Biochemist: The starting design is this nanobody: EVQLVESGGGLVQAGGSLRLFCAASGFEFEFYSMAWLRQAPGKRREWVALIRVGGGTQYADSVKDRFTISRDNAKNTVSLQMNSLKPEDTAIYFCARIIYNRVDLWGQGTQVTVSS

Its target is a HEAT repeat domain-containing protein from Limnospira, possibly just one domain: MMKDKCIDELIDILETTTDERTRRRAAENLGQIGKGNKTAISALVNLLETTTDKSTRIQAAENLGQIHPELGREWLAHPFTLTKPSDSAVY

Folding the sequences together gives this model.
Amino acid sequence: MMKDKCIDELIDILETTTDERTRRRAAENLGQIGKGNKTAISALVNLLETTTDKSTRIQAAENLGQIHPELGREWLAHPFTLTKPSDSAVY
Amino acid sequence: EVQLVESGGGLVQAGGSLRLFCAASGFEFEFYSMAWLRQAPGKRREWVALIRVGGGTQYADSVKDRFTISRDNAKNTVSLQMNSLKPEDTAIYFCARIIYNRVDLWGQGTQVTVSS
Repeated sequence: MMKDKCIDELIDILETTTDERTRRRAAENLGQIGKGNKTAISALVNLLETTTDKSTRIQAAENLGQIHPELGREWLAHPFTLTKPSDSAVY
Repeated sequence: EVQLVESGGGLVQAGGSLRLFCAASGFEFEFYSMAWLRQAPGKRREWVALIRVGGGTQYADSVKDRFTISRDNAKNTVSLQMNSLKPEDTAIYFCARIIYNRVDLWGQGTQVTVSS
């Protein structure tokens, strides 16, 4: 109950903040408390896919690895984590 | 085995509706963005609709307001409701798993033919 409410509040920060430092802090905090929580995992994946900030992308992948190690390894190792292509590109 | 299998294609009259389904297996479906793309004869493959892990959706301008993408994480399915179909919607429709707005895994496709 209290842990889930904290996770929900952190996700709200990720979605509403305009400050990248605040966003990275929220992602880091999700990495600390979100182990096994599907909502936290989904939020970090969504952040990985939508952020335009390289540092935020790398940190989100690391934080994802703290709460879902296998998925985090996949995202952190992906070649686009460092050089994300245009959002309009479709292969 | 990681797989995407499309179904629901067929022949339909212009103005009609059709619903496509994609069954995913072999991976944790709920943690991936999914999309529908299509390829008409002699044309380049184009994306049609995207549904993100968080539920956000995006549509190509040509299908906006006529097509609806949805997902069911409990059943590992993504679907595409296609209304007000036009002959130019005729194509092979592909389900796709998406990483960084790029296709990571393709389905084999299902044919949709819209006759006038």

Numbering each chain sequentially, how does the binder sit?

Structural biologist: All structures and outcomes here are computed by prediction, not measured. CDR1 lies against the target's helices, CDR2 meets the stretch around its E49, and CDR3 reaches its W75 and the following loop.

Biochemist: The first candidate swaps R52E and G54L in CDR2. R52 salt-bridges target E49 and touches T50, while G54 grazes target N46. Does this weaken binding?

Structural biologist: Yes, the prediction says so. L54 meets target S42 and N46, but the pose shifts, the salt bridge disappears and binder Y100 loses its hydrogen bonds. Those losses probably dominate, and the start remains the current lead.

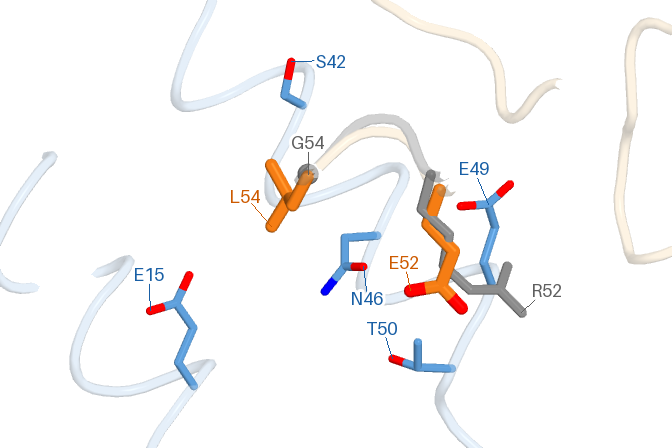
R52E and G54L near target N46 and E49, with old side chains gray, new ones orange and target residues blue. The close-ups each come from a single predicted structure, whose polar contacts are dashed; only those that persist from model to model count as bonds in the text.

Biochemist: Rate Y100N with D104T, in CDR3. Y100 hydrogen-bonds to target E49 and T81 and touches R57, W75 and the loop. D104 sits near the like-charged target E74.

Structural biologist: Predicted to help, making this the current lead. In a shifted pose, N100 hydrogen-bonds to target R57 and the backbone of H78 and P79, while T104 rests against H78. A compact amide may suit that backbone, and a repulsion is gone, but either swap could be responsible.

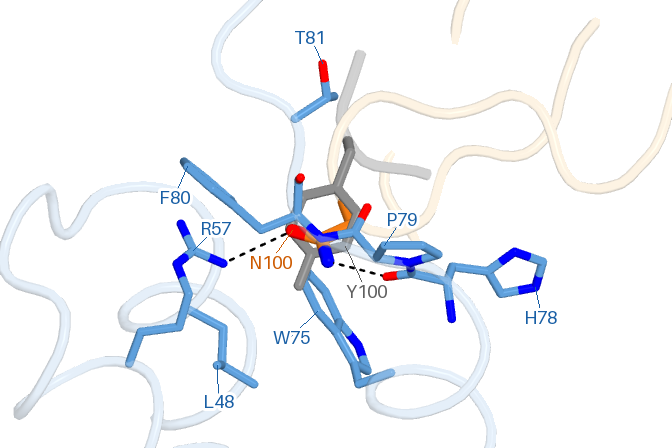
Y100N with target R57, W75, H78 and P79.

Biochemist: Are R52E and G54L likely to reinforce this lead's interaction? R52 now touches target E49 without a salt bridge, and G54 still grazes N46.

Structural biologist: Yes, likely reinforced, and both carry forward. L54 lies against target N46, and the framework gains contacts with P85, S86 and D87. E52 is uncomfortably near the acidic E49, but with no salt bridge left to lose, the pair probably costs less than before.

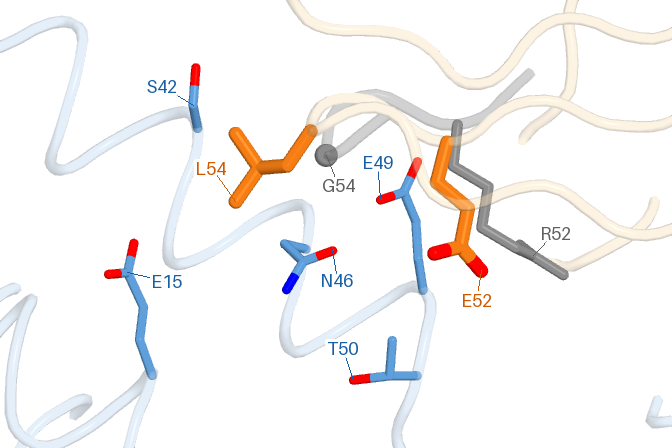
R52E and G54L with target N46, E49 and T50.

Biochemist: Do F31L and T104K weaken binding? F31, in CDR1, nestles among target K38, I41, H68 and L71, and T104 touches H78.

Structural biologist: Yes, greatly, in the prediction. K104 gains a salt bridge to target E74, but binder Y32 loses its hold there, and L31 keeps only I41 and L71. Leucine may underfill the site, though the swaps' effects can't be separated.

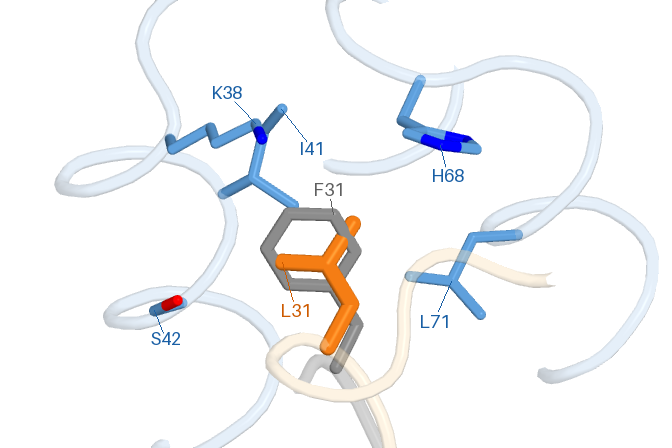
F31L with target K38, I41, H68 and L71.

Biochemist: Rate L54S with R102K. L54 rests on target N46. R102 hydrogen-bonds to the target's P79 backbone and touches T81 and Y91.

Structural biologist: Predicted to hurt badly. S54 hydrogen-bonds to N46, but K102 only brushes H78 and P79. Both side chains are smaller, so lost contact surface is a plausible cause.

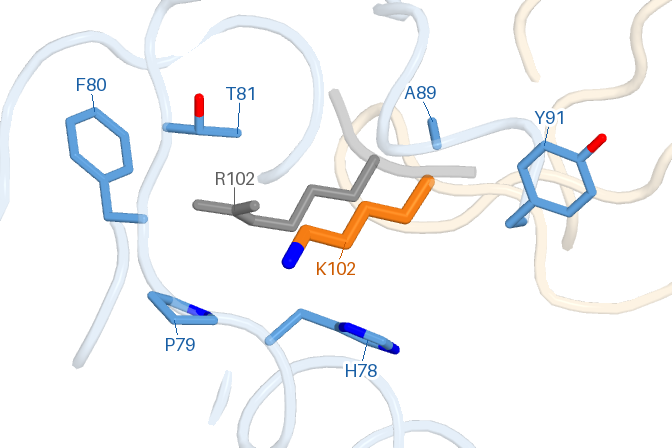
R102K with target P79, T81 and Y91.

Biochemist: Are L54Q and I99N likely to reinforce the interaction? L54 meets target N46, and I99 lies across E74, W75 and H78.

Structural biologist: No, likely undermined severely. Q54 adds a hydrogen bond to N46, while N99 loses H78. Two greasy side chains become amides, which probably pay more to shed water.

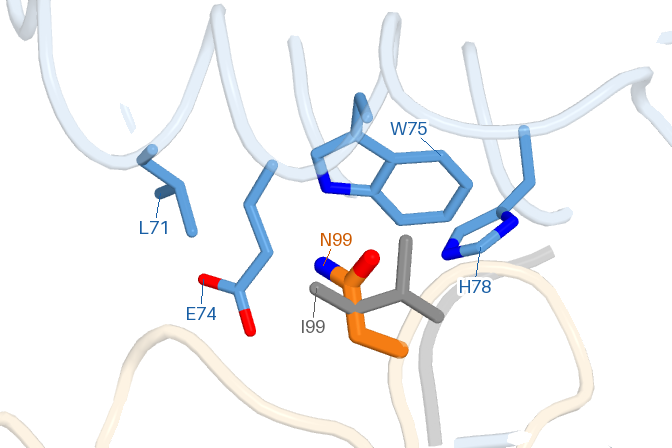
I99N with target E74, W75 and H78.

Biochemist: Do I99L and V103F weaken binding? I99 has those same partners, and V103 skims target P85, A89 and Y91.

Structural biologist: No, predicted binding looks unaffected, so the current lead stays. L99 loses H78, while F103 settles against P85 and Y91. Gains and losses may cancel.

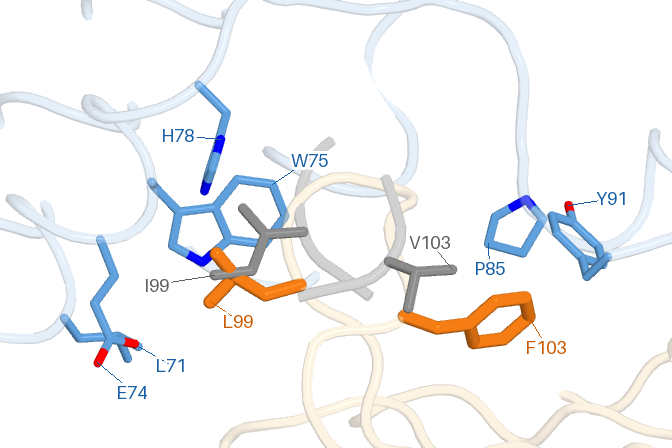
I99L and V103F with target W75, H78, P85 and Y91.

Biochemist: Rate E52H with L54N. E52 sits against the like-charged target E49, and L54 against N46.

Structural biologist: Predicted to hurt. H52 hardly reaches E49, and N54 hydrogen-bonds to N46. Any relief from repulsion seems outweighed, perhaps by losing leucine.

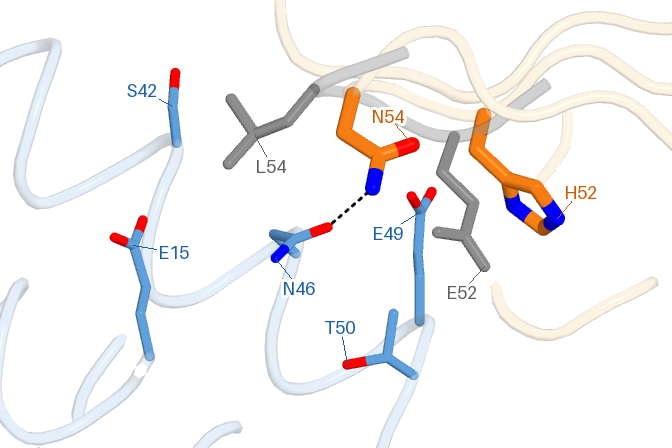
E52H and L54N with target N46 and E49.

Biochemist: Are L54E and T104A likely to reinforce the interaction? The old residues touch target N46 and H78, respectively.

Structural biologist: No, likely undermined by a wide margin. E54 still meets N46 but approaches the acidic target E15, and A104 has no lasting contact. Both repulsion and lost packing could contribute.

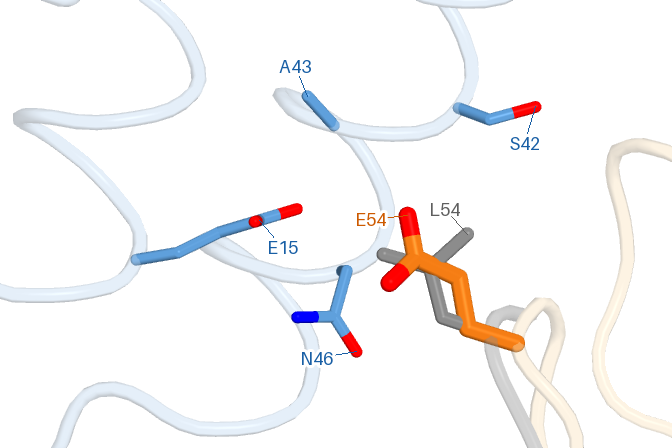
L54E with target E15 and N46.

Biochemist: Does Y59T, in CDR2, weaken binding? Y59 has no consistent target partner.

Structural biologist: No, binding looks unaffected in the model. T59 has no partner either, which probably explains it. The current lead keeps Y59.

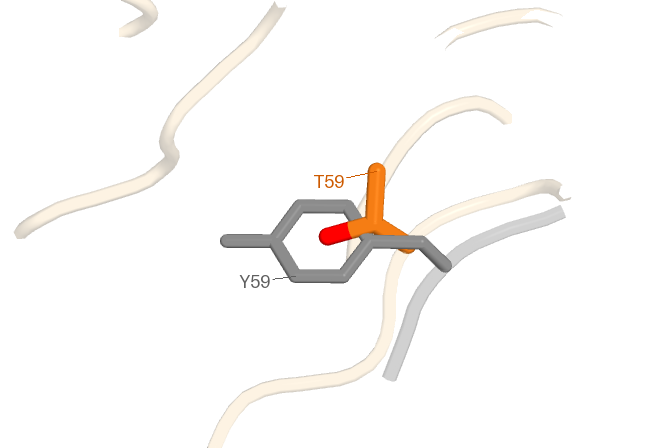
Y59T, with no target residue close enough to draw.

Biochemist: Rate F31Q alone. F31 touches target K38, I41, H68 and L71.

Structural biologist: Predicted to hurt badly. Q31 hydrogen-bonds to H68 but loses K38, and its neighbors E30 and Y32 lose contacts too. A flexible amide apparently can't replace the ring's flat, nonpolar surface.

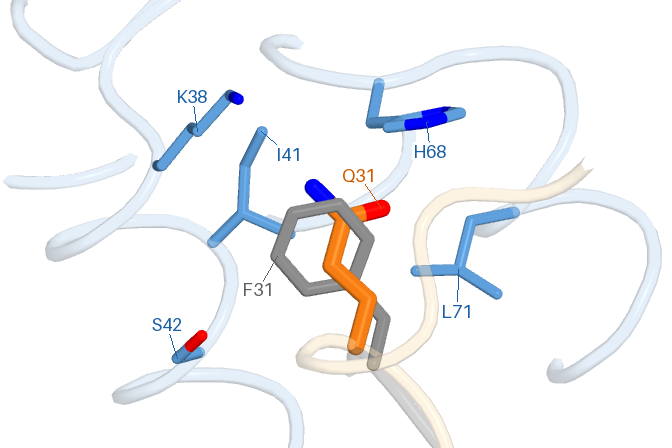
F31Q with target K38, I41, H68 and L71.

Biochemist: Is F31W, a larger ring among those four partners, likely to reinforce the interaction?

Structural biologist: No, likely undermined heavily. W31 gains target S42 but loses H68, and binder E30 no longer lies against K38. The site seems to need phenylalanine's particular size and shape.

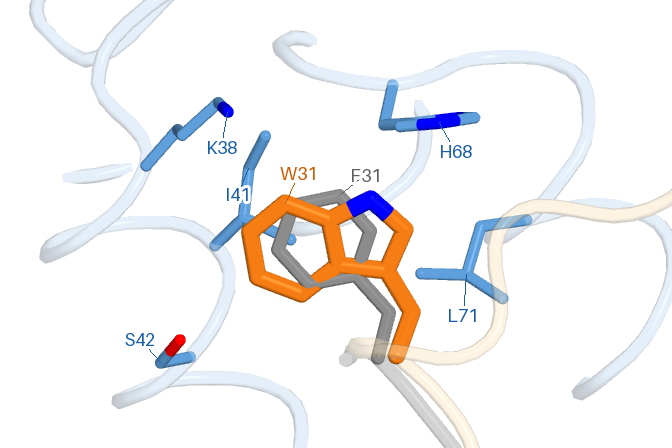
F31W with target K38, I41, S42 and H68.

Biochemist: Do F31M and N100I weaken binding? F31 occupies that site, while N100 hydrogen-bonds to the target backbone at W75 and H78 and touches F80.

Structural biologist: Yes, predicted binding falls sharply. The model can't place the binder reliably, so there are no contacts to interpret. Isoleucine's side chain can't hydrogen-bond, but either swap could be to blame.

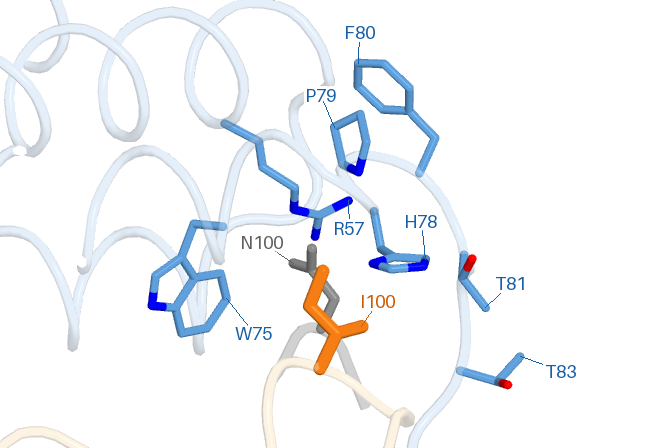
N100I with target R57, W75, H78 and F80.

Biochemist: Rate S33N, in CDR1. S33 hydrogen-bonds to target E49.

Structural biologist: Predicted to hurt. N33 touches E49 without that bond, and binder F31 slips off target H68. The small hydroxyl probably fits better than a bulkier amide.

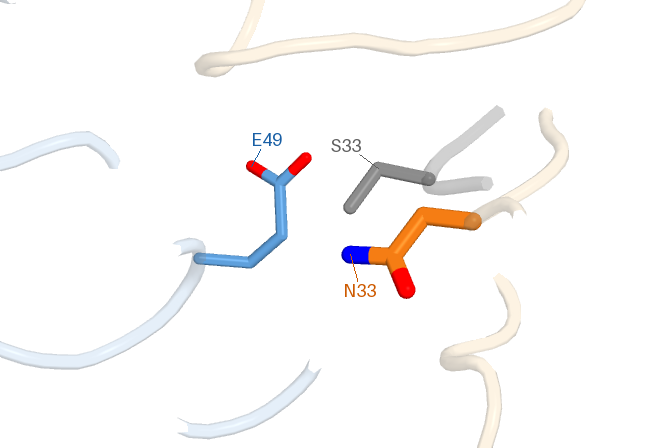
S33N with target E49.

Biochemist: Is I98T, in CDR3, likely to reinforce the interaction? I98 rests against target P85.

Structural biologist: Yes, likely reinforced, and this becomes the current lead. T98 makes no lasting contact, but the framework trades contacts around target S86 for V90 and Y91, including a backbone hydrogen bond from binder R45 to Y91. A smaller residue may let the target's tail resettle. Similar contacts accompany I99L with V103F without a gain, so they aren't the whole explanation.

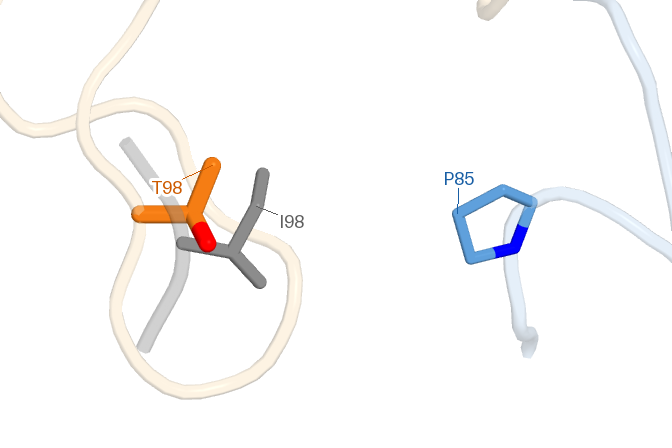
I98T with target P85.

Biochemist: Do E28H and F31W weaken binding? E28 hydrogen-bonds to target H68, and F31 keeps its four partners.

Structural biologist: Yes, the predicted loss is large. H28 merely grazes target K38. W31 reaches all four partners plus S42, yet binder Y32 loses target E74. The bigger ring may disturb CDR1, and losing E28's bond could add to that.

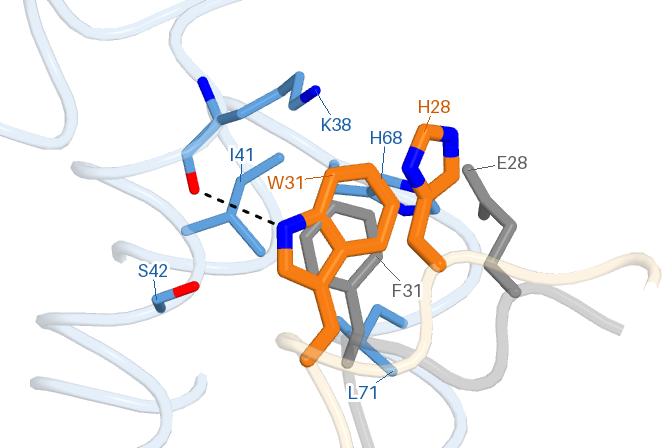
E28H and F31W with target K38, S42, H68 and L71.

Biochemist: Rate L54V. L54 lies against target N46.

Structural biologist: Predicted to hurt badly. V54 still touches N46, but binder W47 loses a backbone hydrogen bond to target A89, and T104 leaves H78. Leucine's longer nonpolar reach may matter, though the local contacts don't explain so large a drop.

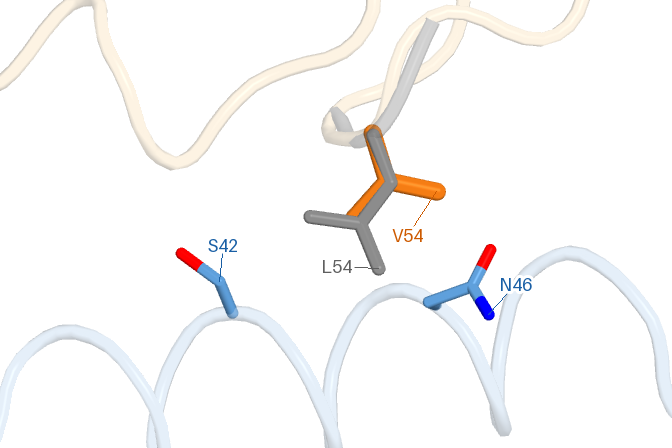
L54V with target S42 and N46.

Biochemist: Which design comes out best?

Structural biologist: The one carrying R52E, G54L, I98T, Y100N and D104T, with a confidently modelled interface and far better predicted binding than the start: EVQLVESGGGLVQAGGSLRLFCAASGFEFEFYSMAWLRQAPGKRREWVALIEVLGGTQYADSVKDRFTISRDNAKNTVSLQMNSLKPEDTAIYFCARTINNRVTLWGQGTQVTVSS

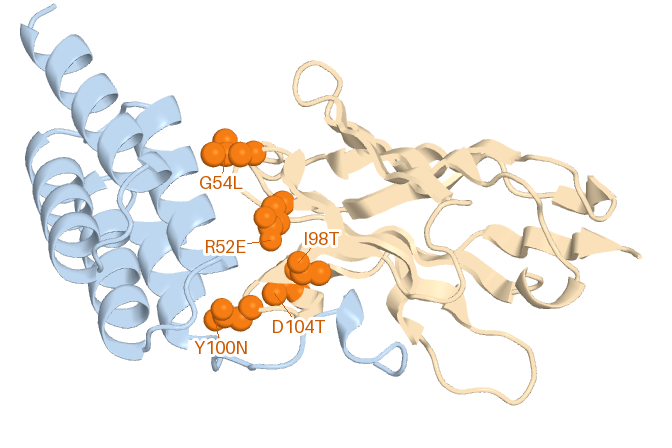
The whole final complex, target pale blue and binder pale orange, with side chains that differ from the start as orange spheres.

Biochemist: So what does this target want from a binder?

Structural biologist: In CDR1, the predictions favor F31 among target K38, I41, H68 and L71, and a small hydroxyl at 33 for target E49. Alongside them, binder E28, E30 and Y32 make polar links to target H68, K38 and E74. In CDR2, they favor leucine at 54 against target N46. E52 arrives only with L54, so its own value is uncertain.

In CDR3, they favor threonine over isoleucine at 98, with the framework lying along target A89 to Y91. On evidence from paired swaps, they also favor a nonpolar residue at 99 against target W75, asparagine at 100 for R57 and the loop backbone, arginine at 102 by P79, and threonine at 104 against H78.

They argue against resizing F31, shortening L54, or trading either one's nonpolar surface for a hydrogen bond. An acid at 54, near target E15, also looks unfavorable. And they suggest judging each swap in its current pose, since the same pair can lose in one and win in another.